Target, a YbjN domain-containing protein from Aureispira: MIIKKISRYFQRIGIDYITDPDRQALSFDVKTPEGEWQCLVLVGNKTKDCTTKMHSGVGLYSTHPMKVPSTLRNQMAIFLMCLNSDRVFGNFELDPDSGDLHFKTYIDFENRSFSEKTVERNLLINISIMEQHLQKITTMINCA

Starting binder, a nanobody (VHH): EVQLVESGGGLVQAGGSLRLSCVASGIDLDDVILAWYRQPPGNERDWVATILGSVTRYADSVKGRFTVSRDNAKNTLYLQMNSLEPEDTATYYCWDSDNDIWGQGTLVTVSS

Folding the sequences together gives this model.
Amino acid sequence: MIIKKISRYFQRIGIDYITDPDRQALSFDVKTPEGEWQCLVLVGNKTKDCTTKMHSGVGLYSTHPMKVPSTLRNQMAIFLMCLNSDRVFGNFELDPDSGDLHFKTYIDFENRSFSEKTVERNLLINISIMEQHLQKITTMINCA
Amino acid sequence: EVQLVESGGGLVQAGGSLRLSCVASGIDLDDVILAWYRQPPGNERDWVATILGSVTRYADSVKGRFTVSRDNAKNTLYLQMNSLEPEDTATYYCWDSDNDIWGQGTLVTVSS
């Protein structure tokens, strides 16, 4: 239900997305002057701990197109923590096993009705923060 | 109070160009997603283009001919329309999805 409301909103603003029929997910490509990456919208955000709500939320993930090499992951993690400490909303994440790096914003709809305004704000923040840091992260990876 | 005011419409020959403007007040263009829609005579409004931060999207019918851009200093959204065709004849609207606010529209007529 929530994923269909998001897809209708994306249609109204002209986002070309791909649905995942096996899960409540959408993906789309983001192309900016600073570079390109993929954004994933996933209902029922999952984490490695028990604090994340499963059924009433939506996670937006801007995924950096390059994986972080294992030799750089500690340094990258410290850098990302510095970026995270400067923000009120959203966070960078780095998977220490795969090197996957993304910027996540999350909408909790627990005991709340769906809001396009909230989705819009999340989308704008998510895309703008990844764009802002995309080239610095890429340079760090290429110079490792 | 949020207001959107379109301008730049007019009569133009097929193959010609026009630049539409949408001046926003009461909002900051960096904080919203804005779109251009158009309503051909006797038809419903159709999506034309969207600007979302640095990302631009276009309807297939206008891709390659129209360019959306913005000037944050002037708080203005632009639609540059090139290689105009009679099928582009419509009233063009600027739309703020956040507040669900439309401008008054500006008429573009493309003659053959």

The site was a largely helical patch on the target, with hydrophobic Ile13, Leu123, Leu124 and Ile127 alongside charged Arg12, Lys117, Glu120 and Glu131. The nanobody met it with all three CDRs and two framework residues, Tyr37 and Trp47. Numbering runs sequentially along each chain and follows no antibody scheme. All structures and binding outcomes here were computed, and none was checked by experiment.

## Round 1: G53R

Gly53, in the binder's CDR2, only grazed the target's Leu124. With arginine there, the model rated binding less likely. It found no reliable pose, so there were no new contacts to read, but a charged group may be unwelcome beside this leucine.

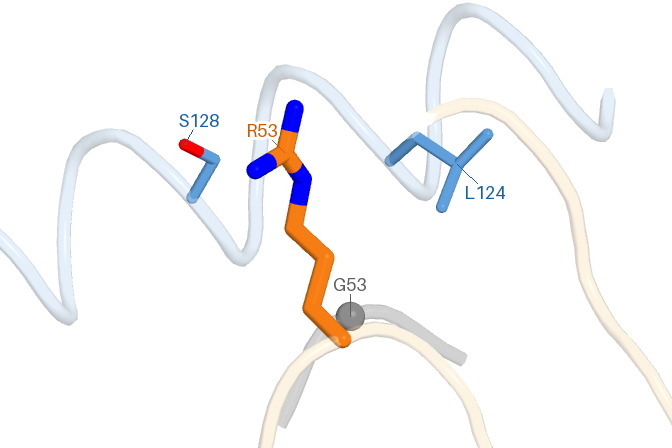
G53R near target Leu124 and Ser128, with the old side chain gray, the new one orange and target residues blue. These views use one predicted model apiece and draw its polar contacts as dashes; the text goes by what most predictions agree on, which may be fewer bonds.

## Round 2: D31F

Asp31 in CDR1 also lay at the edge of the target's Leu124. Phenylalanine was predicted to boost binding, and D31F entered the parent sequence. The ring only brushed target Glu120 and Leu124, while binder Ser97 gained a hydrogen bond to target Tyr9. Such light contacts explain little, though removing a charge beside a hydrophobic surface may have helped.

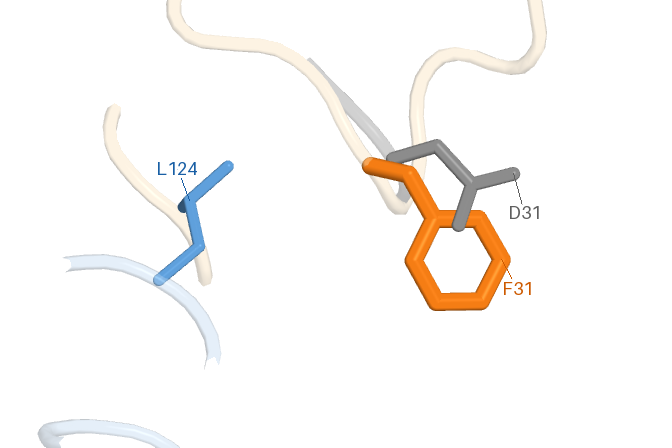
D31F beside target Leu124.

## Round 3: D98Y

Asp98 in CDR3 packed against target Lys117 and Glu120. It formed a salt bridge with the lysine and a backbone hydrogen bond to the glutamate, but also put two negative charges close together.

Tyrosine made the design far more likely to bind, by the model, and was kept. It still packed on both residues, although the salt bridge, the backbone bond and the Ser97 bond to Tyr9 were gone. The gain probably combined relief from repulsion with a broad ring lying against the long target side chains.

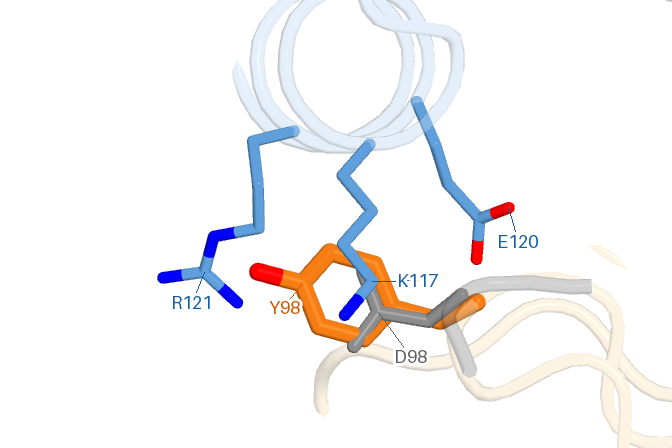
D98Y with target Lys117, Glu120 and Arg121.

## Round 4: S97Q

Ser97 in CDR3 hydrogen-bonded to the target's Glu120. Predicted binding fell sharply with glutamine, and no dependable pose emerged. Glutamine can donate hydrogen bonds too, but it was probably too long to do so from this spot.

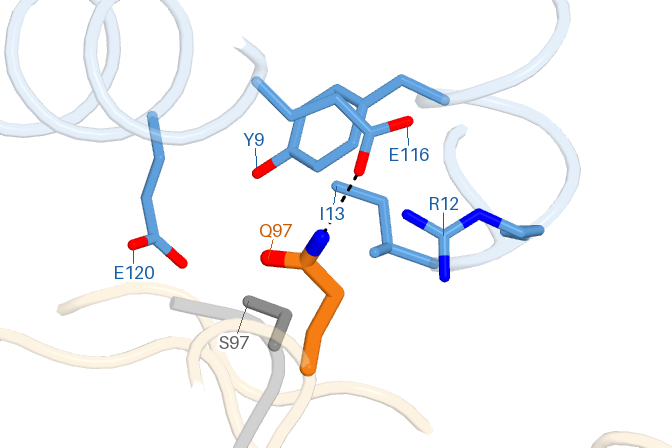
S97Q among target Tyr9, Arg12, Ile13, Glu116 and Glu120.

## Round 5: S97G

This substitution removed the serine side chain that bonded to target Glu120. The design became much less likely to bind in the model. Gly97 hardly reached Glu120, and new packing of binder Trp47 on target Ile13 did not compensate. Smallness alone was apparently insufficient without the hydroxyl.

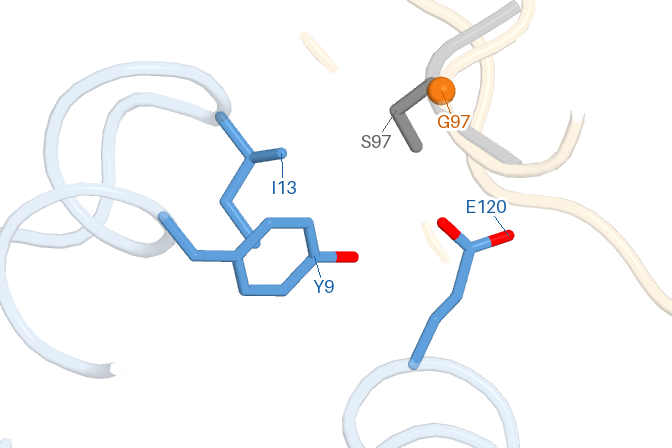
S97G with target Tyr9, Ile13 and Glu120.

## Round 6: I33T

Ile33 in CDR1 packed on target Ile13, Glu120 and Leu124, and its backbone hydrogen-bonded to Glu120. Threonine was predicted to diminish binding. It kept the backbone bond and most of the packing but lost Leu124. Although Trp47 picked up Ile13 and binder Asp96 no longer sat close to Glu120, the shorter, more polar residue seemed a poorer bridge between the hydrophobic side chains.

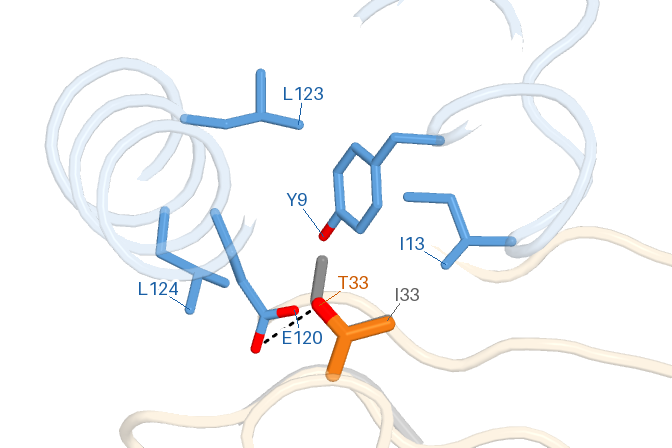
I33T amid target Tyr9, Ile13, Glu120, Leu123 and Leu124.

## Round 7: W95R

Trp95 in CDR3 rested against the target's Arg12 and Ile13. Arginine made binding far less likely, by the model, which could not place the nanobody with confidence. The substitution gave up a broad aromatic face and presumably brought a positive charge near Arg12.

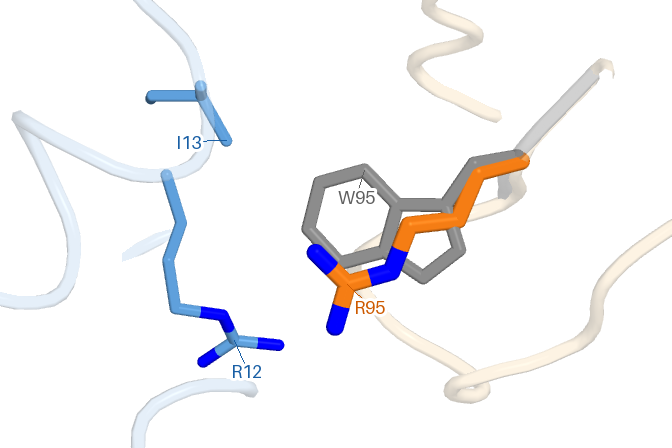
W95R laid onto the parent's pose, with target Arg12 and Ile13.

## Round 8: S54A

Ser54 in CDR2 packed on target Pro33 and hydrogen-bonded to Glu131. A large drop in predicted binding followed the change to alanine, which packed only on target Thr32. Since the two side chains differ by just a hydroxyl, the lost bond to Glu131 was the likely cause.

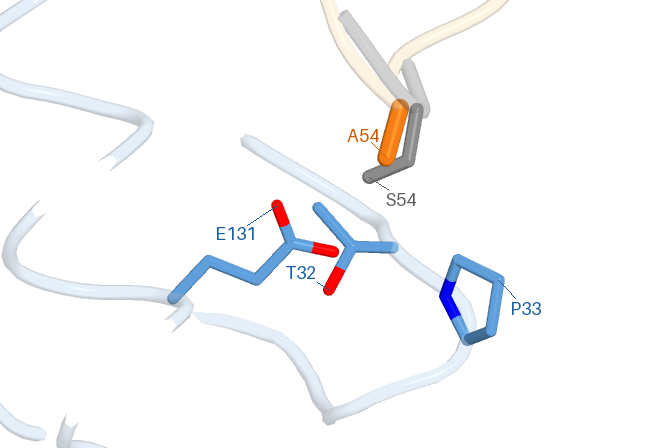
S54A near target Thr32, Pro33 and Glu131.

## Round 9: S54V

The same serine, with its Pro33 contact and Glu131 bond, was replaced by valine. This too was predicted to diminish binding greatly. Val54 packed on target Thr32 and Glu131 but could offer no side-chain hydrogen bond, suggesting that touching the glutamate was no substitute for bonding to it.

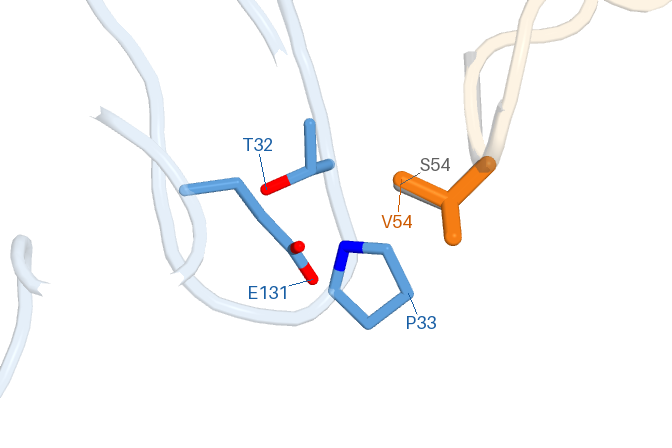
S54V with target Thr32, Pro33 and Glu131.

## Round 10: Y98R

Tyr98 lay against target Lys117 and Glu120 in the parent sequence. The arginine variant was less likely to bind, according to the model. Yet Arg98 packed on Lys117 and made both a salt bridge and a backbone hydrogen bond to Glu120, while binder Phe31 gained packing on target Leu124 and Ile125. The contacts do not readily explain the loss. Perhaps the ring mattered more, or nearby Lys117 and Arg121 repelled the added charge.

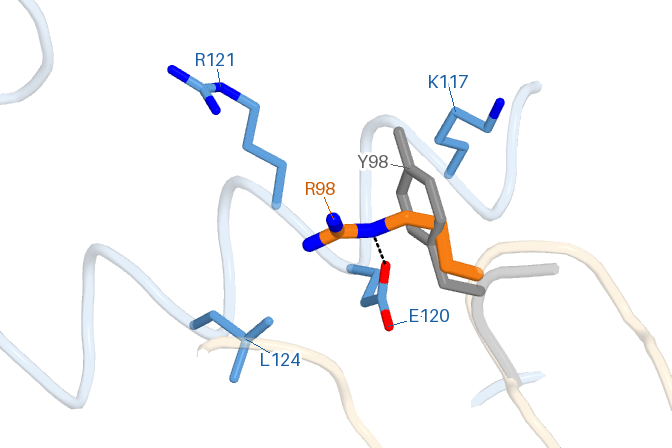
Y98R with target Lys117, Glu120, Arg121 and Leu124.

## Round 11: R57N

Arg57 in CDR2 hydrogen-bonded to the backbone of target Gly14 and formed a salt bridge with Asp16. Asparagine left predicted binding about the same, so the parent kept arginine. Asn57 preserved the Gly14 bond without the salt bridge, which suggests that the charge pair contributed little.

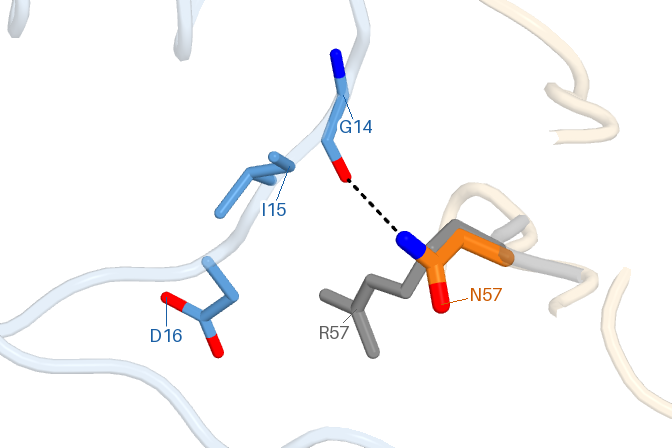
R57N beside target Gly14, Ile15 and Asp16.

## Round 12: G53L

Gly53 still made only glancing contact with target Leu124. With leucine, the model judged binding more likely, and G53L joined the parent sequence. Leu53 packed on target Leu124, Ile127 and Ser128. Phe31 also settled onto Leu124 and Ile125, and Asp96 was no longer close to Glu120. There was evidently room here, so arginine's earlier trouble more likely reflected its charge or reach than a need for glycine.

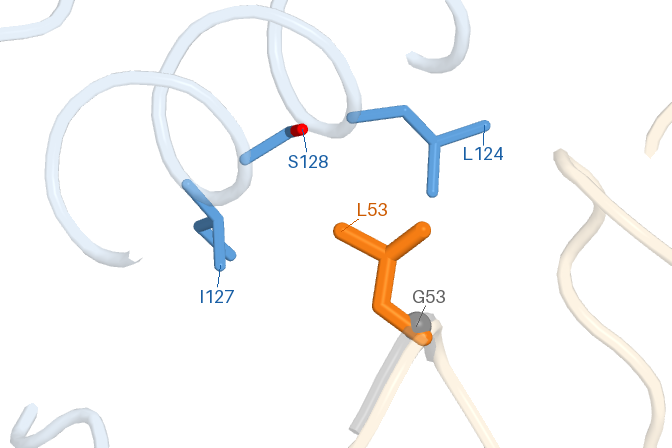
G53L with target Leu124, Ile127 and Ser128.

## Round 13: S97R

Ser97 retained its hydrogen bond to target Glu120 in the updated parent. Arginine was predicted to diminish binding severely, and the model gave no trustworthy pose. A salt bridge was possible in principle, but together with glutamine and glycine, the result pointed to a tight position needing a short hydrogen-bond donor.

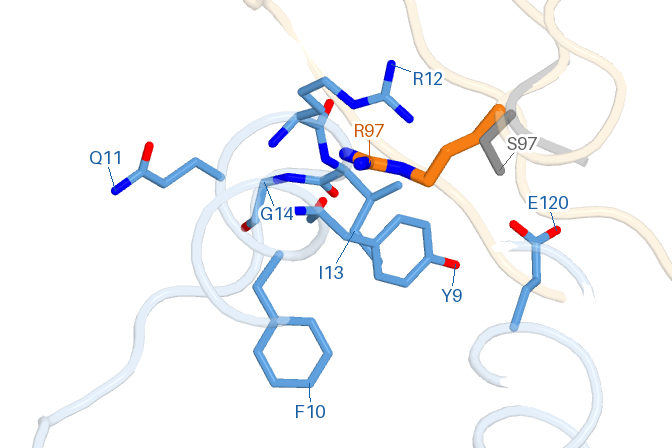
S97R laid onto the parent's pose, with target Tyr9 through Gly14 and Glu120.

## Round 14: W95R

This substitution was repeated on the parent carrying Leu53, where Trp95 still packed on target Arg12 and Ile13. Once more the variant was far less likely to bind, by the model, and had no credible pose. The added CDR2 packing apparently could not make up for replacing the tryptophan.

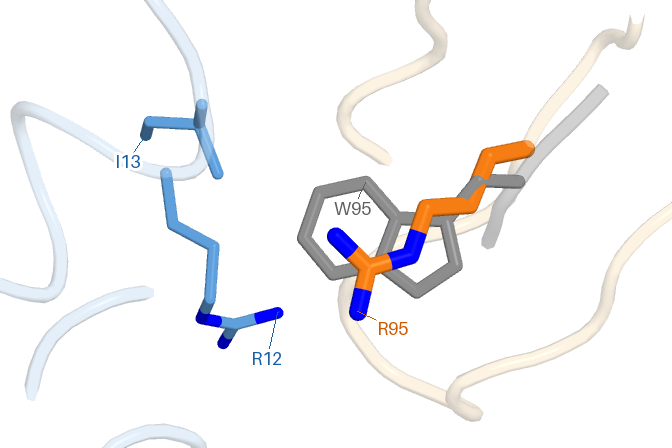
W95R near target Arg12 and Ile13.

## Round 15: F31W

Phe31 now packed on target Leu124, Ile125 and Ser128. Predicted binding was essentially unchanged with tryptophan, and phenylalanine stayed. Trp31 touched the same residues, so the larger ring seemed to fit without finding anything more to cover.

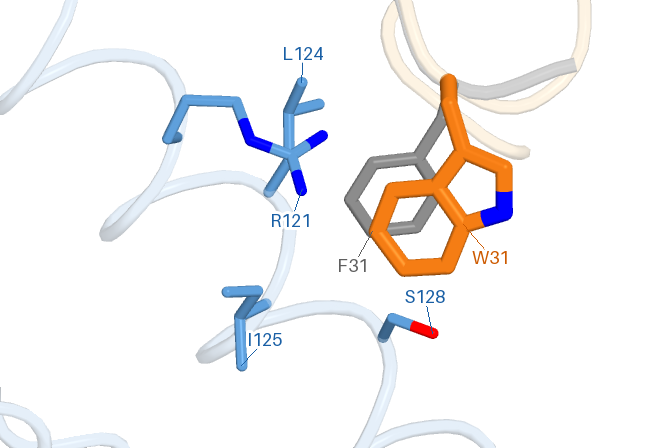
F31W with target Arg121, Leu124, Ile125 and Ser128.

## Round 16: Y98L

By this stage Tyr98 packed on target Lys117, Glu120 and Arg121, and also hydrogen-bonded to Arg121. The model expected leucine to diminish binding, and it was not adopted. Leu98 kept the Lys117 and Glu120 packing but lost both interactions with Arg121. Being uncharged was thus only part of tyrosine's apparent advantage, and its reach and hydrogen bonding probably counted too.

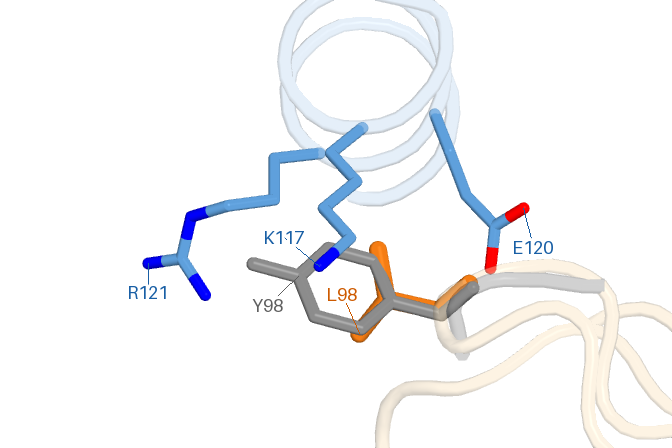
Y98L with target Lys117, Glu120 and Arg121.

## The resulting design

The best design carried D31F/G53L/D98Y. By the model, it was far more likely to bind than the starting nanobody, and its interface was predicted with confidence.

Final sequence: EVQLVESGGGLVQAGGSLRLSCVASGIDLDFVILAWYRQPPGNERDWVATILLSVTRYADSVKGRFTVSRDNAKNTLYLQMNSLEPEDTATYYCWDSYNDIWGQGTLVTVSS

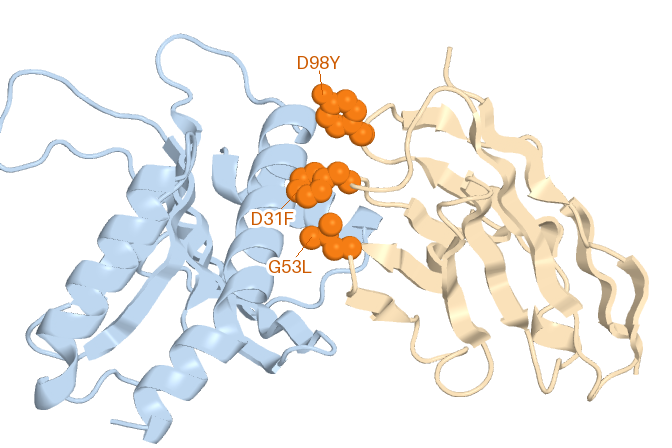
The final complex, with the target pale blue, the binder pale orange and the side chains that differ from the start as orange spheres.

## What this target wants

The predictions favored nonpolar cover for the target's Leu124 and its neighbors Ile125, Ile127 and Ser128. That meant an aromatic at binder position 31, isoleucine at 33 and leucine at 53, alongside the unchanged Leu52.

They also favored short hydroxyl side chains facing the target's glutamates, with Ser54 bonding to Glu131 and Ser97 to Glu120. Every replacement tried at either position carried a large predicted cost.

In CDR3, the model preferred Trp95 against target Arg12 and Ile13, and Tyr98 across Lys117, Glu120 and Arg121. Binder Tyr37, Thr50 and Arg57 hydrogen-bonded to the target backbone from Arg12 to Gly14. Of these, only position 57 was varied, and it accepted asparagine.

The predictions argued against arginine at 53, 95, 97 or 98, aspartate at 31 or 98, and trimming Ile33 to threonine or Tyr98 to leucine. Despite the many charges at this site, they rewarded close packing and well-placed hydrogen bonds more than salt bridges.